Scientist: The target is a BppU N-terminal domain-containing protein from Megasphaera elsdenii: MAKIKQTTPTHDFVVPQGEDFIFQLKLYTGDNTGKQPLNITGYQFRCEVREEAGDDSPAMTADCHIVNNVSGIVEIHFKADDSDTLELDGTYYGELSQYTYDVFEVDSDGLEKRILCGYLYVSPSVSNR

The starting binder is this antibody Fv: VH: QVQLVQSGAELKKPGSSVKVSCKASGYTFTGHSMNWVKQAPGQGLEWIGRIRPRSGRTHYNQDFKDKATLTVDKSTNTAYMELSSLRSEDTAVYYCARTKGSTISDWGQGTLVTVSS VL: DIQMTQSPSTLSASVGDRVTITCKASENVELFLSWYQQKPGKAPKLLIYGADKLETGVPSRFSGSGSGTDFTLTISSLQPDDFATYYCGQSIFPPATFGQGTKVEVK

Modelled complex:
Amino acid sequence: MAKIKQTTPTHDFVVPQGEDFIFQLKLYTGDNTGKQPLNITGYQFRCEVREEAGDDSPAMTADCHIVNNVSGIVEIHFKADDSDTLELDGTYYGELSQYTYDVFEVDSDGLEKRILCGYLYVSPSVSNR
Amino acid sequence: QVQLVQSGAELKKPGSSVKVSCKASGYTFTGHSMNWVKQAPGQGLEWIGRIRPRSGRTHYNQDFKDKATLTVDKSTNTAYMELSSLRSEDTAVYYCARTKGSTISDWGQGTLVTVSS
Amino acid sequence: DIQMTQSPSTLSASVGDRVTITCKASENVELFLSWYQQKPGKAPKLLIYGADKLETGVPSRFSGSGSGTDFTLTISSLQPDDFATYYCGQSIFPPATFGQGTKVEVK
């Protein structure tokens, strides 16, 4: 039996602890050739952050909201208050602590697909908030 | 200066348990994970697991999840590792070691645990 | 799990020699690779972190290089204090794993 390889696109982020960190995903139909913006009307999105993938519960959950359903644009927000609760391995801004995350889409039929995964590197902050 | 001072050597019989301590000083104890590492005689280094001191959350090497239990006492800046159901292959030096950023950086002096009948 | 394989397992060298030890990771560990020195009866001592960054207090004759899966520790001119066992390791991708060690001994 051939080995199955992970095919979800990957991207790593570096975020300061206690900062609102926001990014957008633009979703398309198909692959490289002839792809169109994906209409995500009726879709839902979920983004969980964990210290390790097998943990029983996430360390935090990002807010996901559809910015433009016809153009396939969804916004992912790691909230400052949530990241402020993450346990770190350092006190200096260059001492990054690794978390893992993924983003799931749930289409209008309830079918789930992982559309992005990677590492979230959290940088300690000096200022109290 | 970071210091990790471990409890002394232990001589144990098969089937018993042992609790090794690691007292930390010179840094913010709750700001860094504490790791435990096994080194059997003449062998290399084998990671047992780590503990987040603030929450007590642990992650174990699957090979040790039924053998080792990691805890902390935040009031004394001390990490503990308990080994259960001791067998002769548990004879080793056990190290505590602090994570700094992405690296296991500072090591305790080691605790020899000898298991013999 | 990410396997770390060192070469050679044992290396005989004389004071003044340039010593090179390699470490191969079974998966991409980016720059998150550390090197440790261990002498008999002592705890490991961190030498290099982040593949090429020298830990405070470590002599400048030690250097590291590499990224991804292939890493090298170099001692530019071996000193008597450098006869020891060396380990590479990674701890950012659980479970943390170490190479099997390279013993550097007197020729």
């Amino acid at each position: 039996m051939a080995k199955i390889k992970q095919t979800t696109p990957t991207h790593d982020f570096v975020v300061p602890q206690g900062e609102d960190f926001i990014f957008q995903l633009k979703l398309y139909t198909g692959d490289n050739t002839g792809k169109q913006p994906l209409n995500i009307t009726g879709y839902q999105f979920r983004c969980e952050v964990r210290e390790e993938a097998g943990d029983d519960s996430p360390a935090m959950t990002a807010d996901c909201h559809i910015v433009n359903n016809v153009s396939g644009i969804v916004e992912i927000h790691f909230k400052a208050d949530d990241s402020d609760t993450l346990e770190l391995d350092g006190t200096y801004y260059g001492e990054l602590s690794q978390y893992t995350y993924d983003v799931f889409e749930v289409d209008s039929d309830g079918l789930e697909k992982r559309i992005l995964c990677g590492y979230l590197y959290v940088s300690p902050s000096v200022s109290n908030r | 200066q970071v210091q990790l001072v471990q409890s002394g050597a232990e001589l144990k019989k098969p089937g018993s348990s042992v609790k090794v301590s690691c007292k930390a000083s010179g840094y913010t104890f709750t700001g860094h994970s504490m790791n435990w590492v096994k080194q059997a005689p003449g062998q290399g280094l084998e990671w047992i697991g780590r503990i987040r001191p603030r929450s007590g959350r642990t992650h174990y090497n699957q090979d040790f999840k039924d053998k080792a239990t990691l805890t902390v006492d935040k009031s004394t800046n001390t990490a503990y590792m308990e080994l259960s159901s001791l067998r002769s292959e548990d004879t080793a030096v056990y190290y505590c070691a602090r994570t700094k950023g992405s690296t296991i950086s500072d090591w305790g002096q080691g605790t020899l645990v000898t298991v013999s009948s | 799990d990410i396997q770390m394989t060192q070469s050679p397992s044992t290396l005989s060298a004389s004071v003044g020699d340039r010593v090179t030890i390699t470490c191969k990771a079974s998966e991409n560990v980016e720059l998150f690779l550390s090197w440790y020195q261990q002498k008999p009866g002592k705890a490991p001592k961190l030498l290099i972190y982040g593949a090429d960054k020298l830990e405070t207090g470590v002599p400048s004759r030690f250097s590291g290089s590499g990224s991804g899966t292939d890493f090298t520790l170099t001692i530019s001119s071996l000193q008597p204090d450098d006869f020891a066992t060396y380990y590479c390791g990674q701890s950012i991708f659980p479970p943390a794993t170490f190479g099997q060690g390279t013993k550097v001994e007197v020729k």

Where do they meet?

Colleague: The heavy chain faces acidic target loops around Glu51, Glu52, Glu87 and Asp89. The light chain covers the target's strand residues Gln98, Tyr119 and Tyr121. Numbering runs sequentially along each chain. All structures and binding effects here are computed, not measured.

Scientist: With the starting design as the reference, how would you describe the impact of heavy-chain p.Arg57Gly plus light-chain p.Phe32Tyr and p.Phe93Leu?

Colleague: Strongly negative, the predictions say. In the reference, heavy-chain Arg57 forms a salt bridge with target Asp55, while light-chain Phe32 and Phe93 rest against target Tyr121 and Tyr119. The variant has no reliable placement, and no single edit can be blamed.

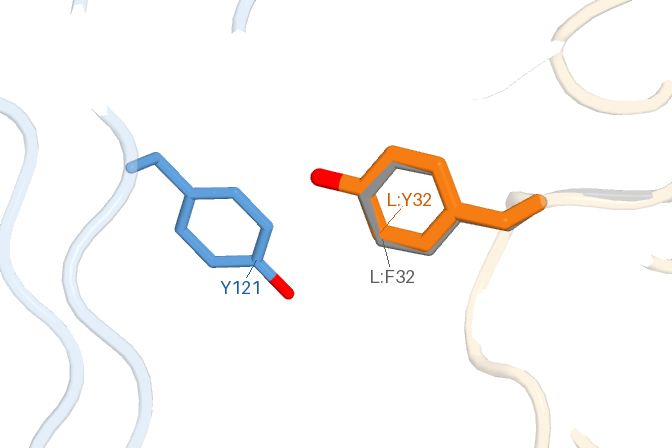
Light-chain p.Phe32Tyr beside target Tyr121, with the old side chain gray, the new one orange and target residues blue. Dashes in these pictures mark polar contacts in a single prediction; a bond that most other predictions lack is treated as absent in the text.

Scientist: Is the binder improved by heavy-chain p.His32Pro with light-chain p.Phe32Leu and p.Phe93Val?

Colleague: It appears not; predicted binding worsens sharply. Heavy-chain His32 lies against target Asp89 and Gly90. Proline could distort its loop, and the smaller light-chain residues may cover the target tyrosines poorly, but the new arrangement is uncertain.

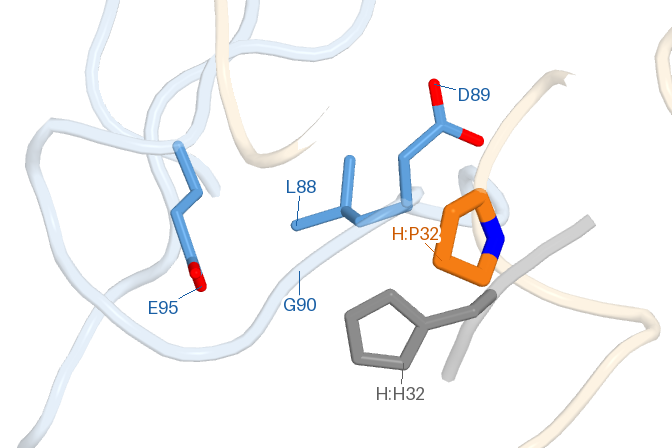
Heavy-chain p.His32Pro with target Leu88, Asp89, Gly90 and Glu95.

Scientist: Is the heavy-chain p.Ser33Asn variant stronger or weaker than the reference?

Colleague: Much weaker, as modelled. The serine hydrogen-bonds to target Asp89 through both backbone and hydroxyl. Asparagine yields no dependable pose, perhaps because its longer side chain cannot reproduce that close fit.

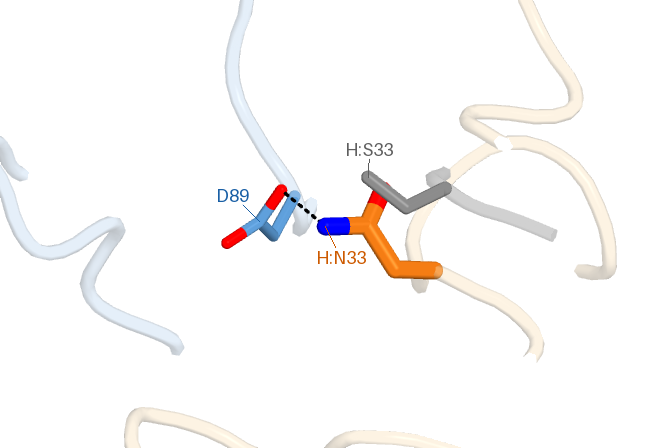
Heavy-chain p.Ser33Asn beside target Asp89.

Scientist: Quick question: does heavy-chain p.Arg52Gln make it bind better?

Colleague: No, it is predicted to bind far worse. The arginine forms salt bridges with target Glu51 and Asp89, leans on Glu87 and hydrogen-bonds to the Leu88 backbone. Glutamine's contacts are unresolved, but losing a positive charge among these carboxylates is a likely cost.

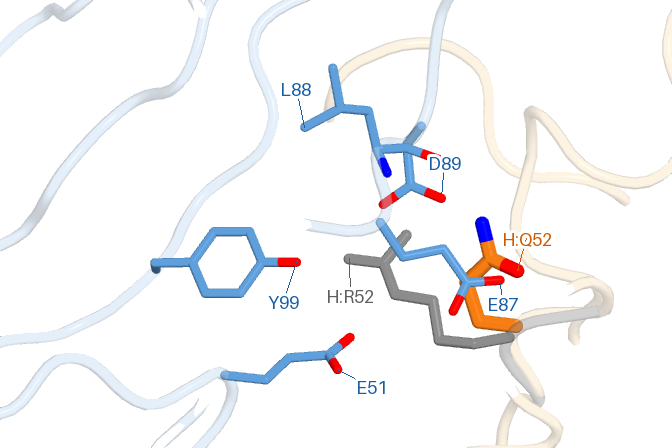
Heavy-chain p.Arg52Gln laid onto the reference pose, with target Glu51, Glu87 and Asp89.

Scientist: If the heavy-chain p.Arg52Asn variant were made, would it lose grip?

Colleague: Yes, its grip is expected to loosen. Asparagine is also neutral and shorter than arginine, so it cannot replace those salt bridges. Again, no clear binding position emerges.

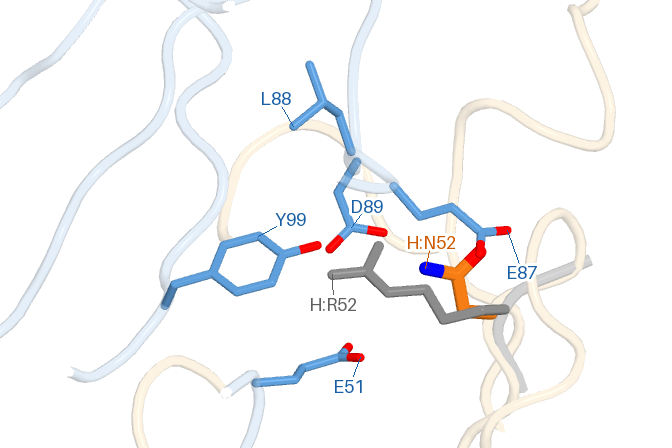
Heavy-chain p.Arg52Asn laid onto the reference pose, with target Glu51, Glu87 and Asp89.

Scientist: What impact does light-chain p.Glu30Gln have?

Colleague: Negligible, by prediction. The glutamate sits near target Asp12, a like charge, whereas glutamine only grazes target Asp12 and Tyr121. That repulsion may cost little, and the reference stays unchanged.

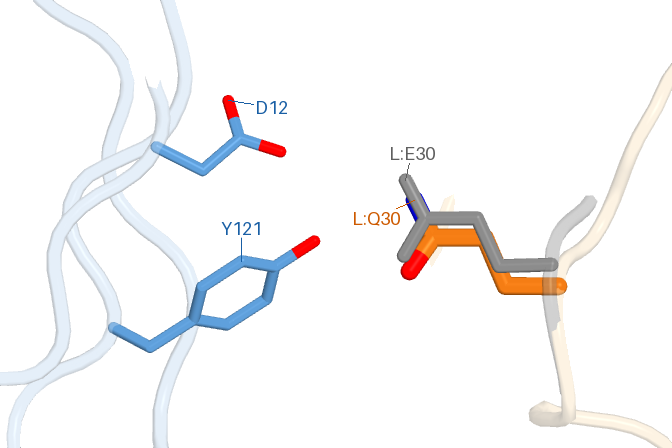
Light-chain p.Glu30Gln with target Asp12 and Tyr121.

Scientist: Is the binder improved by heavy-chain p.Thr99Ser?

Colleague: It appears so; computed binding improves, and this becomes the reference. Both residues sit against target Asp89, but heavy-chain Arg52 now gains a hydrogen bond to target Tyr99. Dropping threonine's methyl group may let the neighbouring side chains settle better.

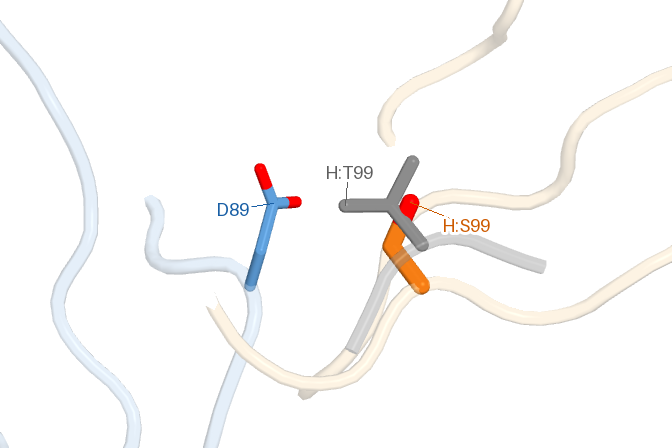
Heavy-chain p.Thr99Ser beside target Asp89.

Scientist: Is a variant with heavy-chain p.Lys100Tyr and light-chain p.Ile92Tyr and p.Phe93Gln stronger or weaker than that reference?

Colleague: Far weaker, in the predictions. Beforehand, heavy-chain Lys100 contacts target Glu95, light-chain Ile92 meets target Gln98 and Tyr121, and light-chain Phe93 meets target Tyr119. The variant cannot be placed reliably. Lost charge, added bulk or lost aromatic packing could each contribute.

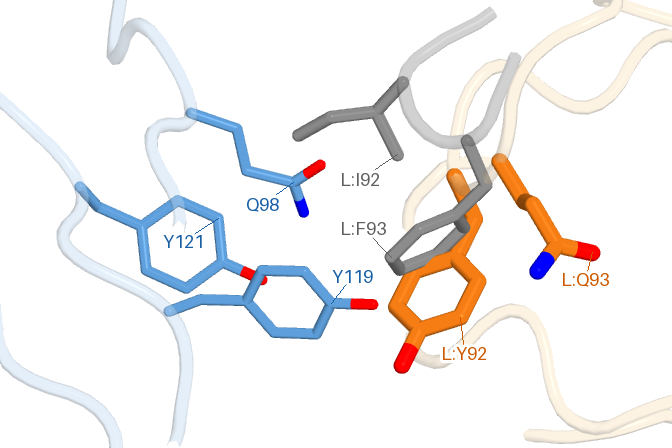
Light-chain p.Ile92Tyr and p.Phe93Gln laid onto the reference pose, with target Gln98, Tyr119 and Tyr121.

Scientist: Do heavy-chain p.Gly31Asp and p.Arg57Asn with light-chain p.Ile92Pro make it bind better?

Colleague: Yes, predicted binding goes up, and all three join the reference. Heavy-chain Asp31 keeps glycine's backbone hydrogen bond with target Gly90 and adds packing against Thr91. Heavy-chain Asn57 gives up arginine's salt bridges to target Glu51 and Asp55, merely brushing Glu51. Light-chain Pro92 retains contact with target Gln98 but not Tyr121.

Elsewhere, heavy-chain Ser102 gains hydrogen bonding to the target Leu96 backbone, and heavy-chain His59 packs against target Asp55. The gains seem to outweigh the losses, though no edit can take sole credit.

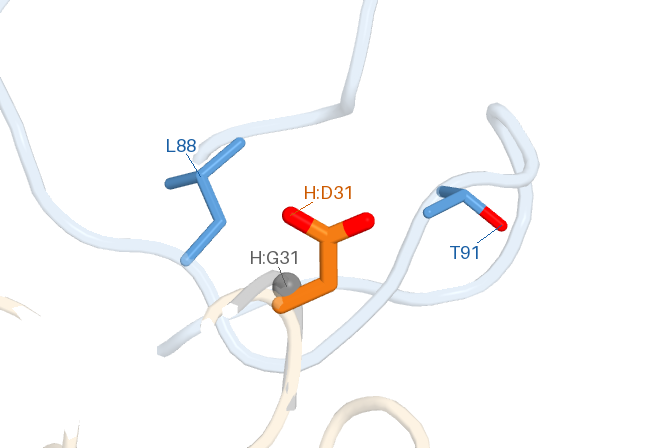
Heavy-chain p.Gly31Asp with target Leu88 and Thr91.

Scientist: Would it lose grip with heavy-chain p.Pro53Ser and p.Asn57Ser plus light-chain p.Pro94Ala?

Colleague: Yes, its modelled grip loosens greatly. Heavy-chain Pro53 and Asn57 only skim target Glu87 and Glu51, while light-chain Pro94 presses on target Glu52. Replacing both prolines might make the loops too flexible, but there is no trustworthy pose to check that against.

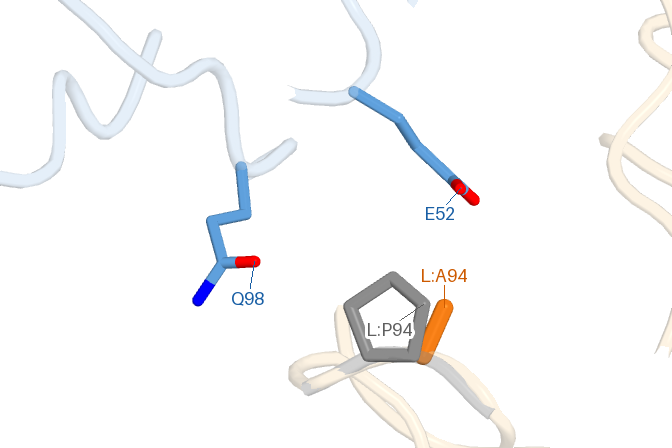
Light-chain p.Pro94Ala laid onto the reference pose, with target Glu52 and Gln98.

Scientist: How would you describe the impact of heavy-chain p.Ser55Asp?

Colleague: Strongly negative, as computed. The serine's backbone and hydroxyl both hydrogen-bond to target Glu87. The variant's geometry is uncertain, but aspartate would put a negative charge beside that carboxylate, probably repelling it.

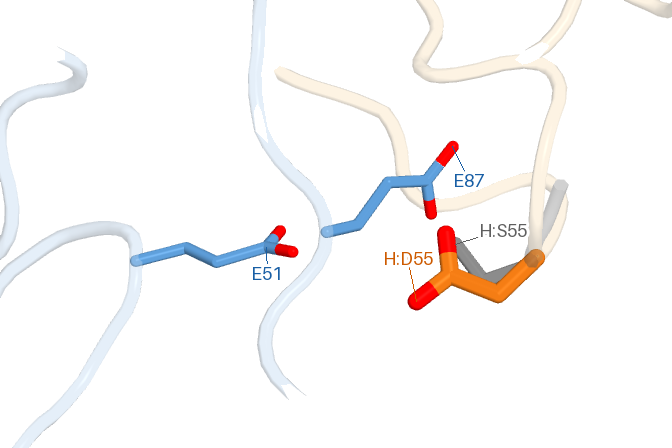
Heavy-chain p.Ser55Asp laid onto the reference pose, with target Glu51 and Glu87.

Scientist: Is the binder improved by heavy-chain p.Asp31Phe, p.Arg52Tyr and p.Ser55Tyr?

Colleague: It appears not; predicted binding falls steeply, with no settled pose. Large rings replace the aspartate beside target Thr91, the arginine bridging target Glu51 and Asp89, and the serine holding target Glu87. Losing the arginine fits the earlier results, though crowding could matter too.

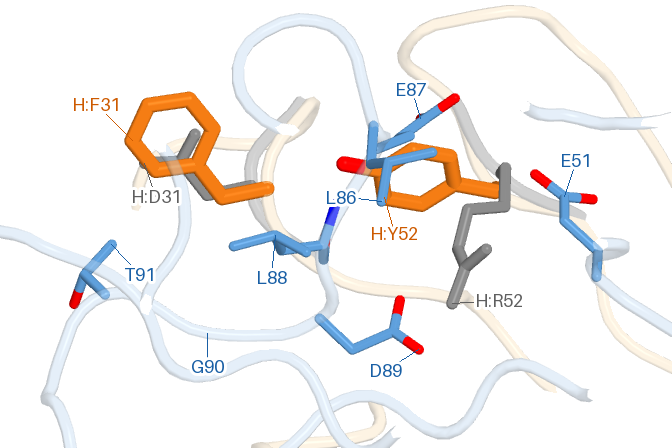
Heavy-chain p.Arg52Tyr and p.Asp31Phe laid onto the reference pose, with target Glu51, Glu87, Asp89 and Thr91.

Scientist: Is the heavy-chain p.Pro53Ile variant stronger or weaker?

Colleague: Neither; it is predicted to be about on par, so the reference keeps proline. A glancing contact with target Glu87 becomes a hydrogen bond from isoleucine's backbone, while heavy-chain Arg52 loses its bond to target Tyr99. These changes may cancel.

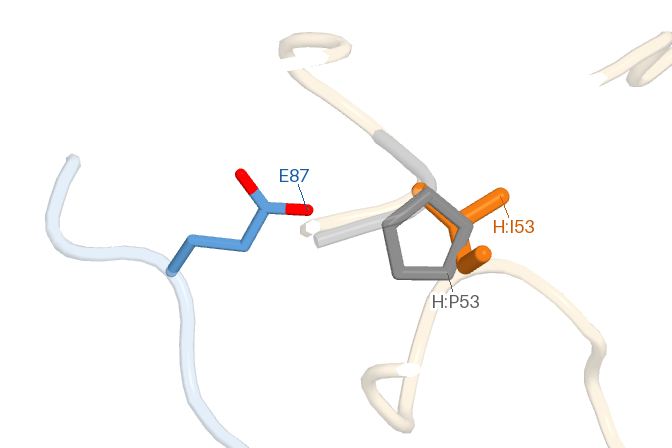
Heavy-chain p.Pro53Ile beside target Glu87.

Scientist: Does light-chain p.Pro92Arg make it bind better?

Colleague: Yes, modelled binding rises, making this the reference. Proline simply rests against target Gln98. Arginine hydrogen-bonds to that residue through its backbone and reaches target Asp12 with a salt bridge, which plausibly explains the gain.

The heavy chain adjusts too. Its Arg50 gains a salt bridge to target Glu51, its His32 bonds to the target Asp89 backbone, and its Ser33 trades a backbone bond to that aspartate for packing. Its His59 loses packing with target Glu51 and a hydrogen bond to target Asp55.

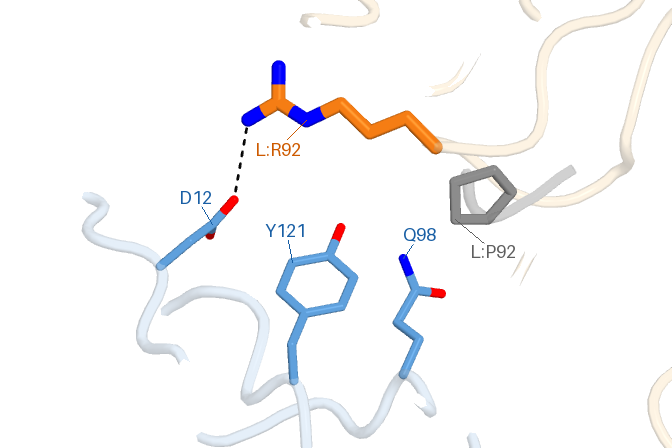
Light-chain p.Pro92Arg with target Asp12, Gln98 and Tyr121, the old binder laid onto the new pose.

Scientist: If the heavy-chain p.Ser33Tyr variant were made, would it lose grip?

Colleague: Yes, a large loss is expected. Tyrosine hydrogen-bonds to target Glu51 and, through its backbone, to target Asp89, but serine's side-chain bond to Asp89 disappears. Heavy-chain His32 loses its hold on target Asp89 and Gly90, and heavy-chain Arg50 its bridge to target Glu51. New contacts, including a salt bridge from heavy-chain Arg54 to target Glu87, apparently cannot compensate. As with asparagine, the side chain may be too large.

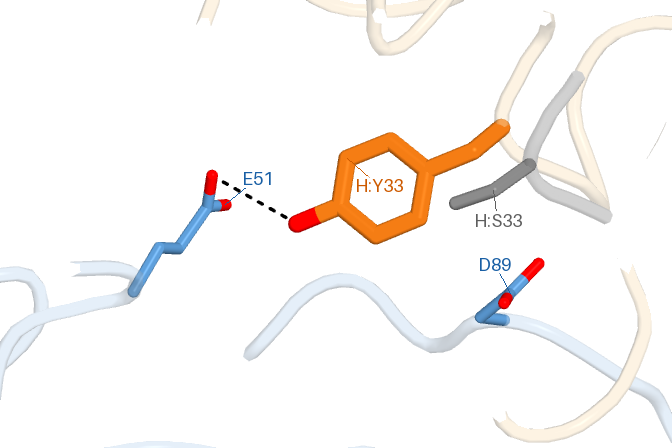
Heavy-chain p.Ser33Tyr with target Glu51 and Asp89.

Scientist: What is the impact of light-chain p.Phe93His?

Colleague: Negligible, according to the predictions, so phenylalanine stays. Histidine preserves the packing against target Tyr119 and adds a hydrogen bond to it. That bond may only repay the cost of taking a polar ring out of water.

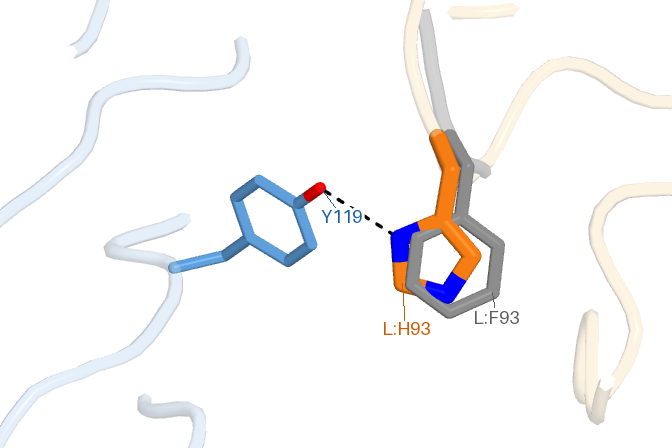
Light-chain p.Phe93His beside target Tyr119.

Scientist: Which design comes out best overall?

Colleague: The one with heavy-chain p.Gly31Asp, p.Arg57Asn and p.Thr99Ser, plus light-chain p.Ile92Arg, reached by way of proline. It is predicted to bind far better than the start, with a confidently modelled interface in which heavy-chain Asn57 now hydrogen-bonds to target Glu51.

Its sequence is: VH: QVQLVQSGAELKKPGSSVKVSCKASGYTFTDHSMNWVKQAPGQGLEWIGRIRPRSGNTHYNQDFKDKATLTVDKSTNTAYMELSSLRSEDTAVYYCARSKGSTISDWGQGTLVTVSS VL: DIQMTQSPSTLSASVGDRVTITCKASENVELFLSWYQQKPGKAPKLLIYGADKLETGVPSRFSGSGSGTDFTLTISSLQPDDFATYYCGQSRFPPATFGQGTKVEVK

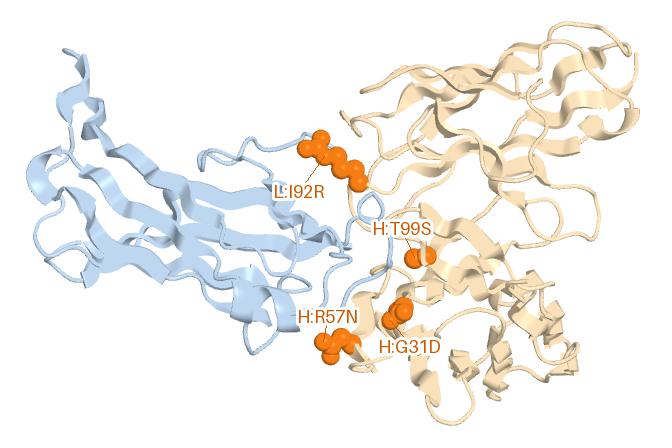
The whole final complex, with the target pale blue, the binder pale orange and side chains that differ from the start as orange spheres.

Scientist: What does this target want from a binder?

Colleague: The predictions favor well-placed positive charges against its acidic loops: heavy-chain Arg52 between target Glu51 and Asp89, heavy-chain Arg50 at target Glu51, and light-chain Arg92 at target Asp12. Not every salt bridge is needed, since heavy-chain Arg57 can go, at least alongside other edits.

They also favor small serines, at heavy-chain 33 and 99 beside target Asp89 and at heavy-chain 55 beside target Glu87. Heavy-chain Asp31, Gly101 and Ser102 pair backbone to backbone with target Gly90, Asp89 and Leu96. Rings at light-chain 32 and 93 cover target Tyr121 and Tyr119, with histidine serving about as well as phenylalanine at 93.

They argue against replacing heavy-chain Arg52, enlarging heavy-chain Ser33 or putting an acid at heavy-chain 55. Stripping out the light-chain rings or several loop prolines also looks risky, though that evidence comes only from combined edits.